# Changing the side chains of a minibinder against a PaaI family thioesterase

The target is a PaaI family thioesterase from a Lachnospiraceae bacterium.

Target sequence: MEIIEIKEGYAKAVLRVDERKVNPIGSVHGGCLFTLADTTAGSAATSHGVWMTTLDADIHFMRPALHQKTLYAEANEIKRGANISLYSVSITDEEGAELVRATFTFASLHKPIEDMGPDNENR

Starting binder: DEVIYSLRVRKLFDGDGDPFMLVEFEAYEPDGDDRPFRSETVEVEVEADDPDLALAAAAELLDLFPELH

Here is the predicted structure of the unmutated complex.
């Protein structure tokens, strides 16, 4: 999978489906869809520059991802609190049909993603 | 006419302060009532400080529910 867009409180990912990701009938494994949703939501949650951890996820698989070549995931910020943040994810096929809807709850680890360490000895 | 699958994953801590994931799975008929025709709950031990491993553990548990294959 590949994250193709990140903005503050938003991320978009693309998943290319290959034979390792599908069951014998050609439906993308639910575990693969969960990982796509979580990674996309995590990218949106971390867009503000701090590490986040998942506290809760609620995922609905509403249509099978049958015979798909490409899937899209979009994560949108519902609410950003000082410690707790909420994100929605939608997974769609190439025609825009929604296959999965999810909500993720993250906690801030209050740790900058990049090490900003003491660059200034005057500190 | 599609069955709707609902998965809820929560990070919890046991009495010793060790993290685990609680995974709740439900399956609903599309035109049925508000009761699932299948419901399962599983606990998964996870590492506290690696969010990718915790998510991978939860994702592997989806393989225990063939309805999601």
């Amino acid at each position: 999978m590949e994250i193709i867009e990140i903005k503050e409180g938003y991320a978009k990912a693309v998943l290319r489906v290959d034979e390792r990701k599908v069951n014998p009938i050609g439906s993308v494994h639910g575990g693969c869809l969960f990982t796509l949703a979580d990674t996309t939501a995590g990218s949106a949650a971390t867009s503000h520059g701090v590490w986040m951890t998942t506290l809760d996820a609620d995922i609905h698989f509403m249509r099978p991802a049958l015979h798909q070549k490409t899937l899209y995931a979009e994560a949108n910020e519902i609410k950003r609190g000082a410690n707790i943040s909420l994100y929605s994810v939608s997974i769609t096929d190439e025609e825009g049909a929604e296959l999965v809807r999810a909500t993720f709850t993250f906690a801030s680890l209050h740790k900058p993603i990049e090490d900003m360490g003491p660059d200034n000895e005057n500190r | 006419d599609e069955v709707i699958y609902s998965l809820r994953v929560r990070k919890l801590f046991d009495g010793d302060g060790d993290p685990f994931m609680l995974v709740e799975f439900e399956a609903y008929e599309p035109d049925g009532d508000d009761r699932p025709f299948r419901s399962e709950t599983v606990e998964v031990e996870v590492e506290a400080d690696d969010p990718d491993l915790a998510l991978a553990a939860a994702a592997e548990l989806l393989d225990l529910f063939p309805e999601l294959h």

All structures and binding effects described here were computed, and however plausible they seem, none was measured.

Trial 1. The binder change Leu62→Ile was predicted to be neutral. In the binder's first helix, leucine lay against the target's Gly31 and Phe34, and isoleucine kept both while also reaching Gly30. Glycines leave a shallow surface, which apparently accepted either aliphatic shape. The starting design remained the baseline.

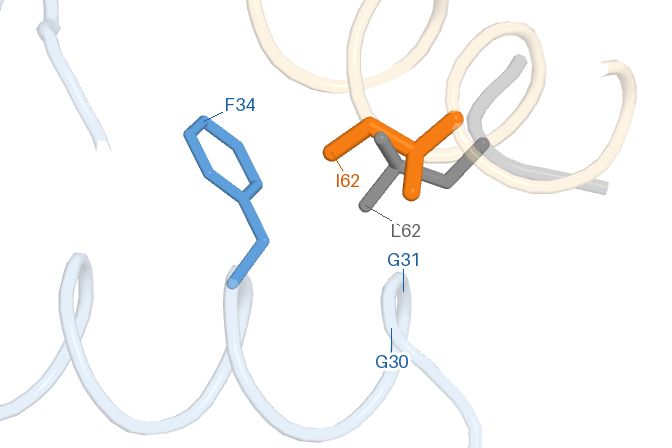
Binder Leu62→Ile, with the old side chain in gray, the new one in orange and the target's Gly30, Gly31 and Phe34 in blue. Dashes in these pictures mark polar contacts in a single prediction; the discussion ignores those that don't recur across predictions.

Trial 2. With Ile4→Val and Leu68→Asn, the binder ranked about the same. Position 4, in the first strand, only grazed the target either way. In the C-terminal loop, Leu68 had touched the target's Phe61 and formed a backbone hydrogen bond with Gly30, whereas asparagine made no lasting contact. The binder's Leu62 now reached Phe61, perhaps compensating. Neither change was kept.

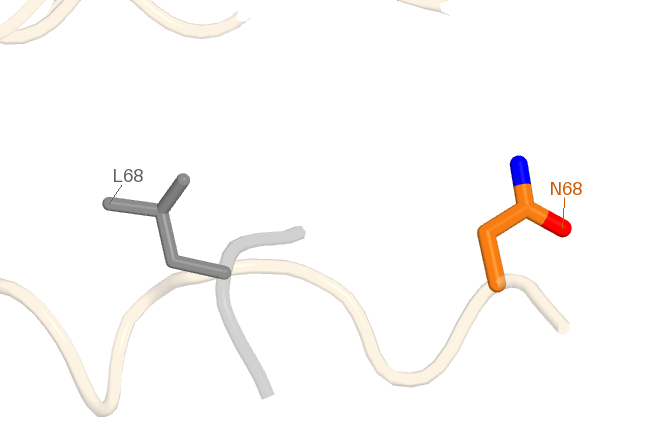
Binder Leu68→Asn, with the old binder laid onto the new pose and no target residue near enough to draw.

Trial 3. Pairing Lys11→Phe with Leu62→Ile left predicted binding essentially unchanged. Like lysine, phenylalanine in the binder's first strand rested on the target's Leu55 and bonded to it backbone to backbone, an interaction that needs no particular side-chain charge. Ile62 behaved as before, and the baseline stood.

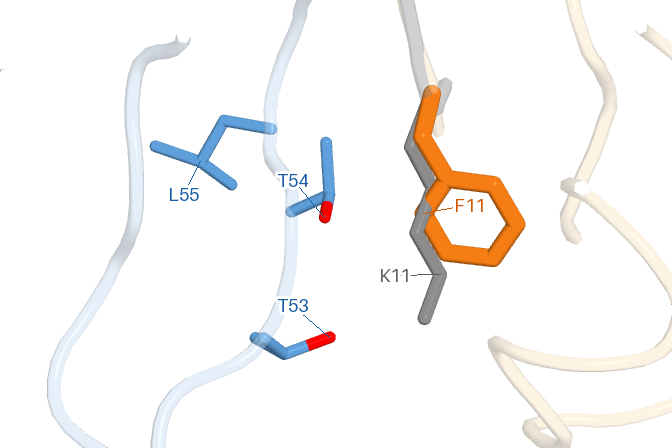
Binder Lys11→Phe beside the target's Thr53, Thr54 and Leu55.

Trial 4. Glu2→Arg gave a predicted loss and was discarded. Glutamate, in the binder's N-terminal loop, had leaned on the target's Pro64, but the variant could not be placed reliably. The neighboring target residue is Arg63, so charge repulsion is possible, although the contacts did not establish it.

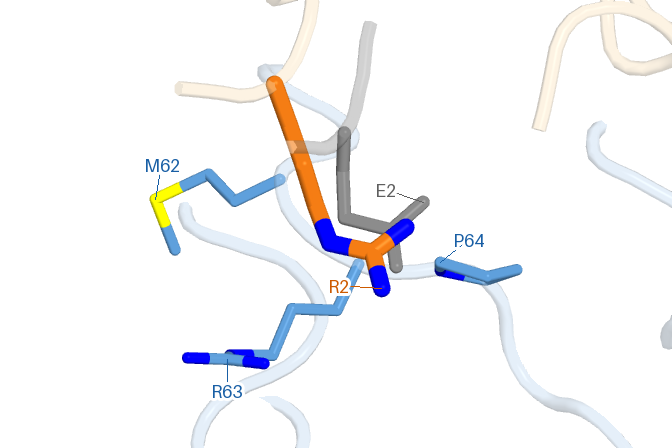
Binder Glu2→Arg near the target's Met62, Arg63 and Pro64.

Trial 5. Arg8→Asn together with Lys11→Arg was predicted to be neutral. Binder position 8 exchanged a salt bridge to the target's Asp56 for a hydrogen bond to the backbone of Ala57. Arg11 kept lysine's contacts with target Leu55 and added a hydrogen bond to Thr53. Either the salt bridge mattered little or the new bonds offset its loss. The baseline was retained.

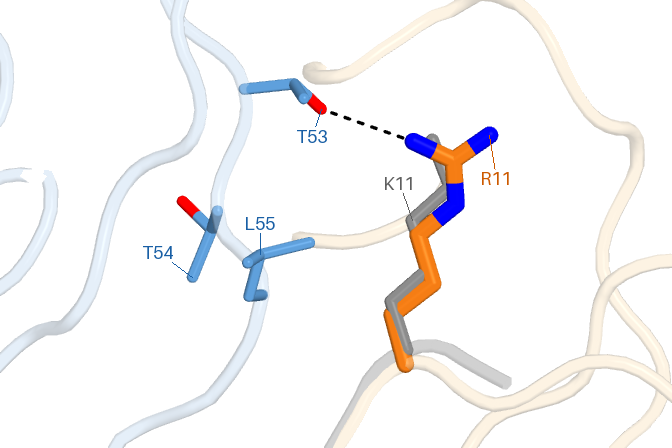
Binder Lys11→Arg alongside the target's Thr53, Thr54 and Leu55.

Trial 6. The binder carrying Leu7→Pro and Lys11→Leu was predicted to bind worse. Leu7 had packed against the target's Phe34 and paired with the backbone of Ile59, while Lys11 paired with target Leu55. No dependable complex emerged for the variant, which was dropped. Proline is the likelier cause, since it lacks the amide hydrogen used in strand pairing and position 11 had tolerated other residues.

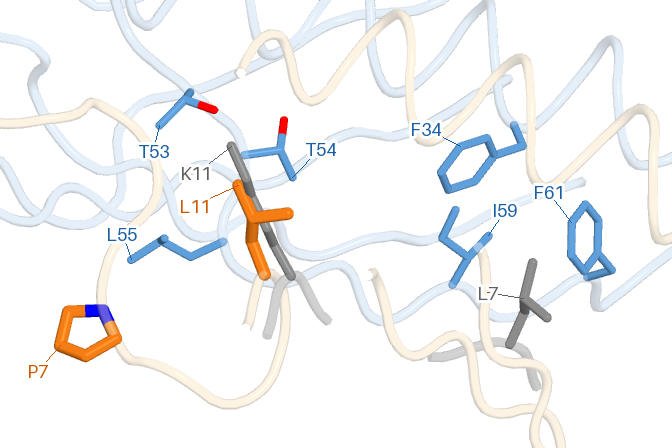
Binder Leu7→Pro and Lys11→Leu, laid onto the earlier pose, with target residues including Phe34, Leu55 and Ile59.

Trial 7. Val9→Leu and Arg10→Phe brought neither a predicted gain nor a loss. In the binder's first strand, Leu9 preserved the contact with the target's Phe34 and the backbone bond to Ala57, and also packed against Ala57. Phe10 lay on target Asp56, as arginine had, and the binder's Ala54 reached Phe34. The extra hydrophobic contact seemed to add little, and the baseline stayed.

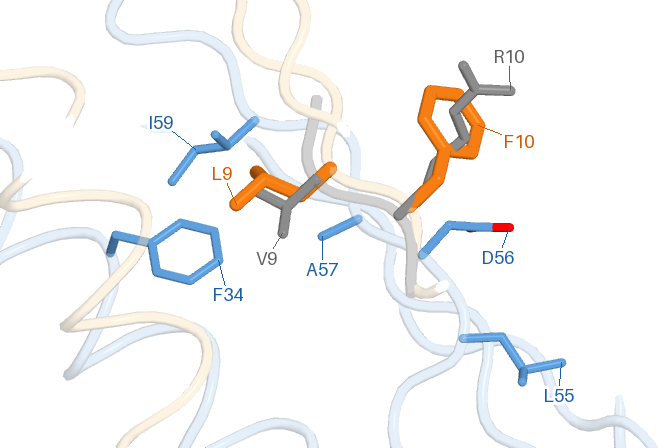
Binder Val9→Leu and Arg10→Phe facing the target's Phe34, Leu55, Asp56, Ala57 and Ile59.

Trial 8. Ser6→Pro combined with Leu7→Ile ranked worse. Ser6 had only brushed the target's Asp58, Ile59 and His60, but it sat between the binder's Tyr5 and Leu7, both paired with the target's backbone. The variant's position was uncertain. Proline probably distorted the strand, although an effect of isoleucine could not be excluded. Both changes were set aside.

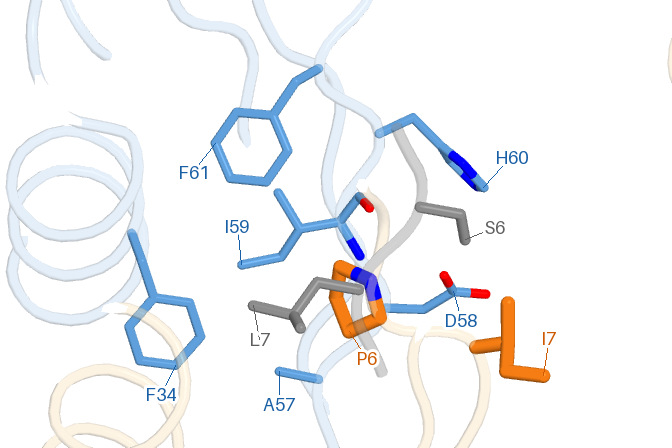
Binder Ser6→Pro and Leu7→Ile, laid onto the earlier pose, with the target's Phe34 and Ala57 through Phe61.

Trial 9. Tyr5→Phe with Pro66→Met produced a large predicted gain. Phe5 retained tyrosine's packing and backbone bond with the target's Phe61. Pro66, in the binder's first helix, had made no stable contact, whereas methionine covered target Gly30 and Phe61. The binder's Leu62 also reached Phe61, and its Asp63 met His29 and hydrogen-bonded to the Gly30 backbone, while Val9 and Arg10 loosened from target Phe34 and Asp56. A flexible, nonpolar methionine may have completed a cluster around Phe61 and seated the helix better, but neither change was tested alone. This design became the baseline.

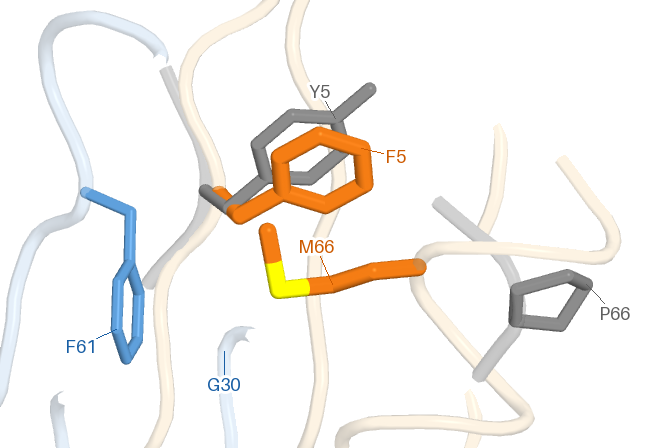
Binder Tyr5→Phe and Pro66→Met around the target's Gly30 and Phe61.

Trial 10. Leu55→Ala in the binder was predicted to diminish binding sharply. From the first helix, leucine had packed against the target's Phe34, while alanine scarcely reached Phe34 or Asp38. The binder's Val9 and Ala58 gained contact with Phe34, evidently without making up the difference. Position 55 appeared to need a longer side chain, and leucine was retained.

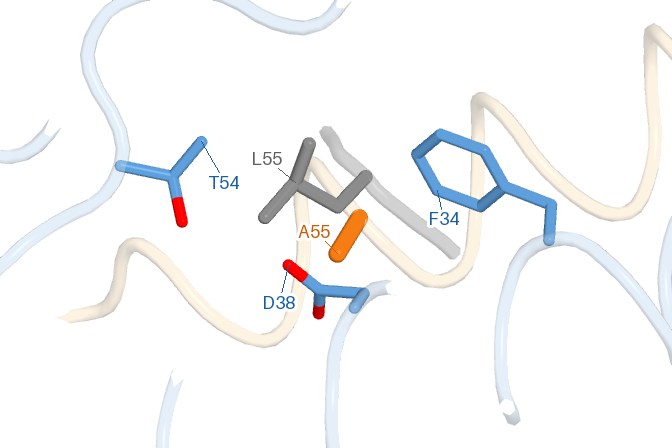
Binder Leu55→Ala opposite the target's Phe34, Asp38 and Thr54.

Trial 11. With Leu55→Trp and Leu62→His, the binder ranked far worse. These helix leucines had covered the target's Phe34 and its Gly30 and Phe61, respectively, and the variant had no trustworthy placement. Tryptophan may have been too bulky, or histidine too polar for a hydrophobic patch. The baseline was unchanged.

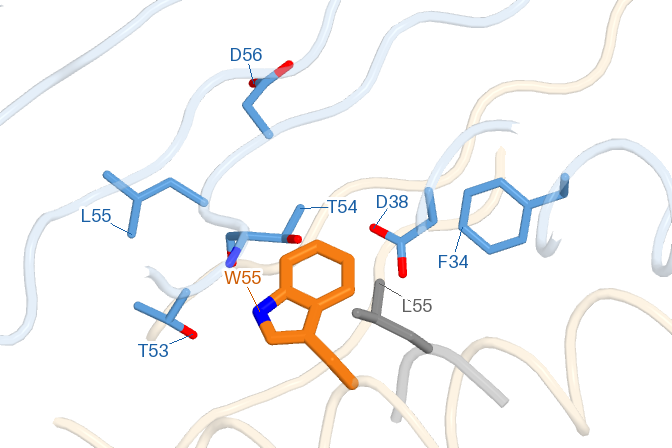
Binder Leu55→Trp, laid onto the earlier pose, with the target's Phe34, Asp38 and Thr53 through Asp56.

Trial 12. A large predicted loss followed Arg10→His and Leu62→Tyr, and the pair was rejected. Arg10 had been only lightly touching the target's Leu55 and Asp56, whereas Leu62 sat against Gly30 and Phe61. The new contacts could not be modelled with confidence. Suspicion fell mainly on position 62, where a rigid ring might not fit the space that suited leucine and isoleucine.

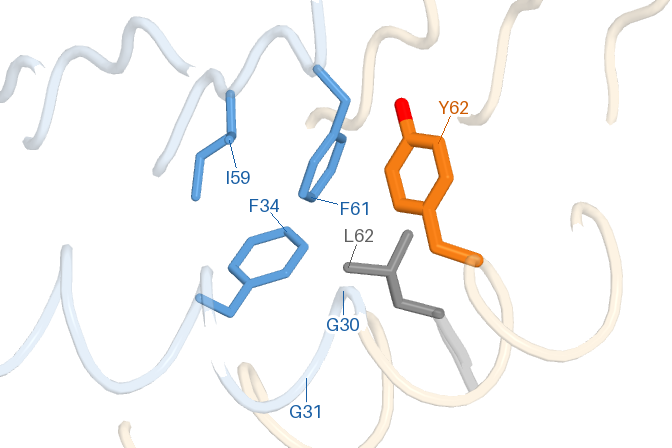
Binder Leu62→Tyr among the target's Gly30, Gly31, Phe34, Ile59 and Phe61.

Trial 13. Asp63→Leu plus Met66→Tyr was predicted to be strongly deleterious. Asp63 had rested on the target's His29 and hydrogen-bonded to the backbone of Gly30 and Gly31, which a leucine side chain cannot do. Tyrosine also put a stiff ring where methionine had fitted against Gly30 and Phe61. Either could explain the loss, and no reliable pose was available to distinguish them. The baseline was kept.

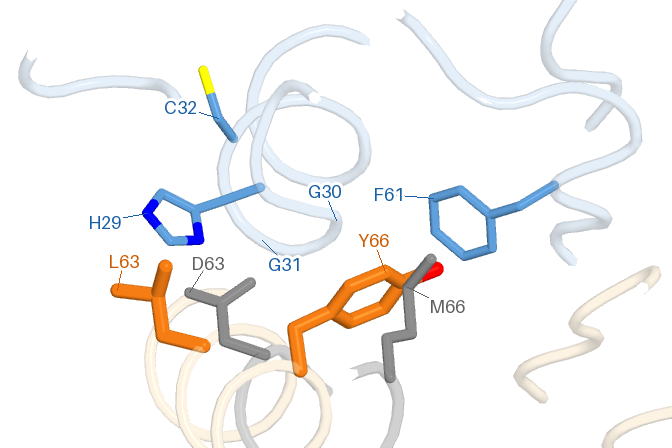
Binder Asp63→Leu and Met66→Tyr near the target's His29, Gly30, Gly31, Cys32 and Phe61.

Trial 14. The binder with Lys11→Phe and Leu55→Lys was predicted to bind better. Phe11 kept the backbone bond to the target's Leu55 but shifted its packing to Thr54. Binder position 55 gave up target Phe34 for a salt bridge with Asp38 and a hydrogen bond to Thr54, packing against both. The binder's Asp1 and Val3 also met target Met62 and His60, although Asp1 approached the like-charged Glu98. Lysine's length and charge were a plausible source of the gain, since Phe11 had appeared in a neutral pair earlier, but its effect was not isolated. Both changes entered the baseline.

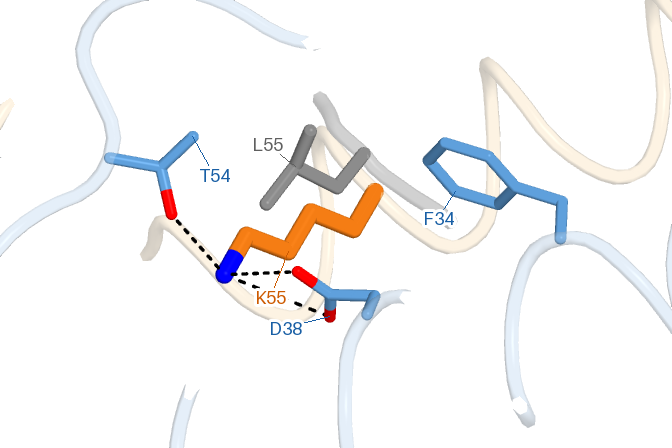
Binder Leu55→Lys with the target's Phe34, Asp38 and Thr54.

Trial 15. Phe37→Ser made no appreciable difference to predicted binding. Neither residue, in the binder's third strand, held a contact with the target, which probably explains why so different a side chain was tolerated. The baseline kept phenylalanine.

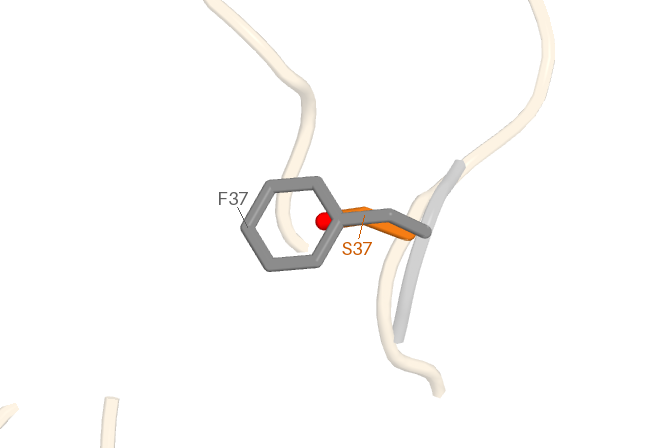
Binder Phe37→Ser, with no target residue close enough to show.

Trial 16. His69→Phe ranked worse and was not adopted. By this stage the binder's terminal histidine had no persistent target contact, and phenylalanine made none either. Elsewhere, the binder's Ser6 gained the target's His60, while Asp1 and Val3 lost their contacts. These shifts did not clearly account for the result.

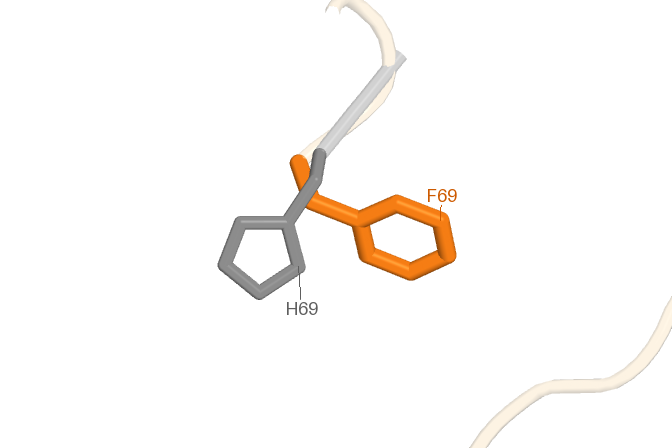
Binder His69→Phe, too far from the target for any of its residues to be drawn.

Trial 17. Leu68→Asn was predicted to be beneficial and was carried forward. Unlike in trial 2, Leu68 was already free of the target, and asparagine remained so. The binder's Lys55 gained target Phe34, while its Asp52 came near the like-charged Asp38. Ser6, Asp1 and Val3 shifted just as in trial 16, which had the opposite outcome. A polar residue may suit a disengaged loop, but the contacts left the gain largely unexplained.

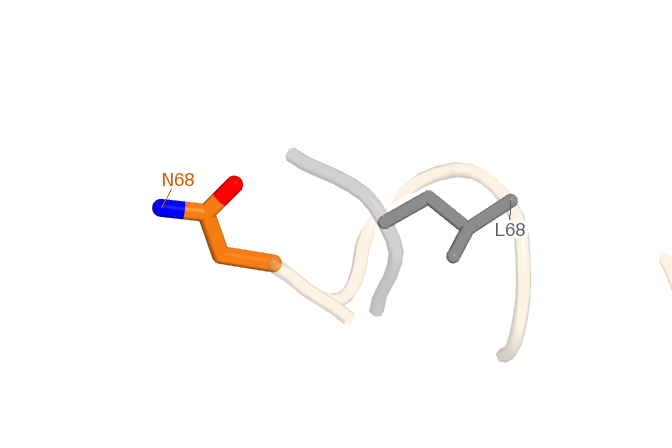
Binder Leu68→Asn, with no target residue within drawing range.

The best design carried Tyr5→Phe, Lys11→Phe, Leu55→Lys, Pro66→Met and Leu68→Asn. It ranked far better than the start, and its interface was predicted with confidence.

Final binder: DEVIFSLRVRFLFDGDGDPFMLVEFEAYEPDGDDRPFRSETVEVEVEADDPDLAKAAAAELLDLFMENH

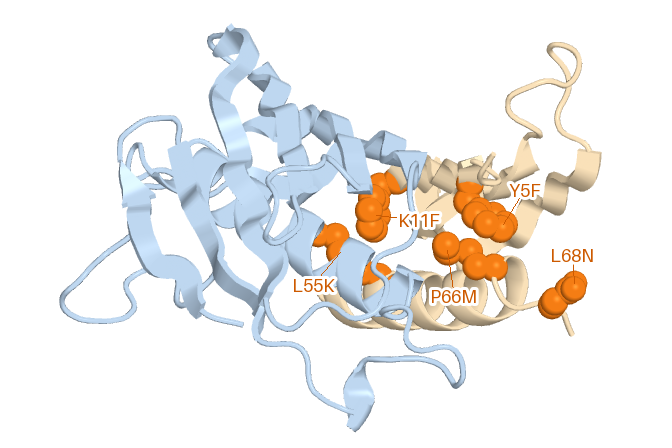
The final complex, with the target in pale blue, the binder in pale orange and the side chains that differ from the start as orange spheres.

For this target, the predictions favor a binder that pairs a strand with the target's backbone and lays a helix beside it. Binder positions 5, 7, 9 and 11 carry the pairing, to target Phe61, Ile59, Ala57 and Leu55. The favored design has phenylalanine at 5 and 11 and aliphatic residues at 7 and 9, although positions 8 to 11 tolerated varied side chains.

On the binder's helix, the predictions favor aliphatic or flexible nonpolar residues at 62 and 66, against target Gly30 and Phe61, and aspartate at 63 to bond with the Gly30 and Gly31 backbone. Position 55 needs reach, and the best design used lysine to span target Phe34, Asp38 and Thr54. Away from the target, asparagine was preferred at binder position 68 once that residue had disengaged.

The predictions argue against arginine at binder position 2, alanine at 55 and phenylalanine at 69. Less certainly, because they were tested only in pairs, they also discourage proline in the pairing strand, rings at 55, 62 or 66, and leucine at 63.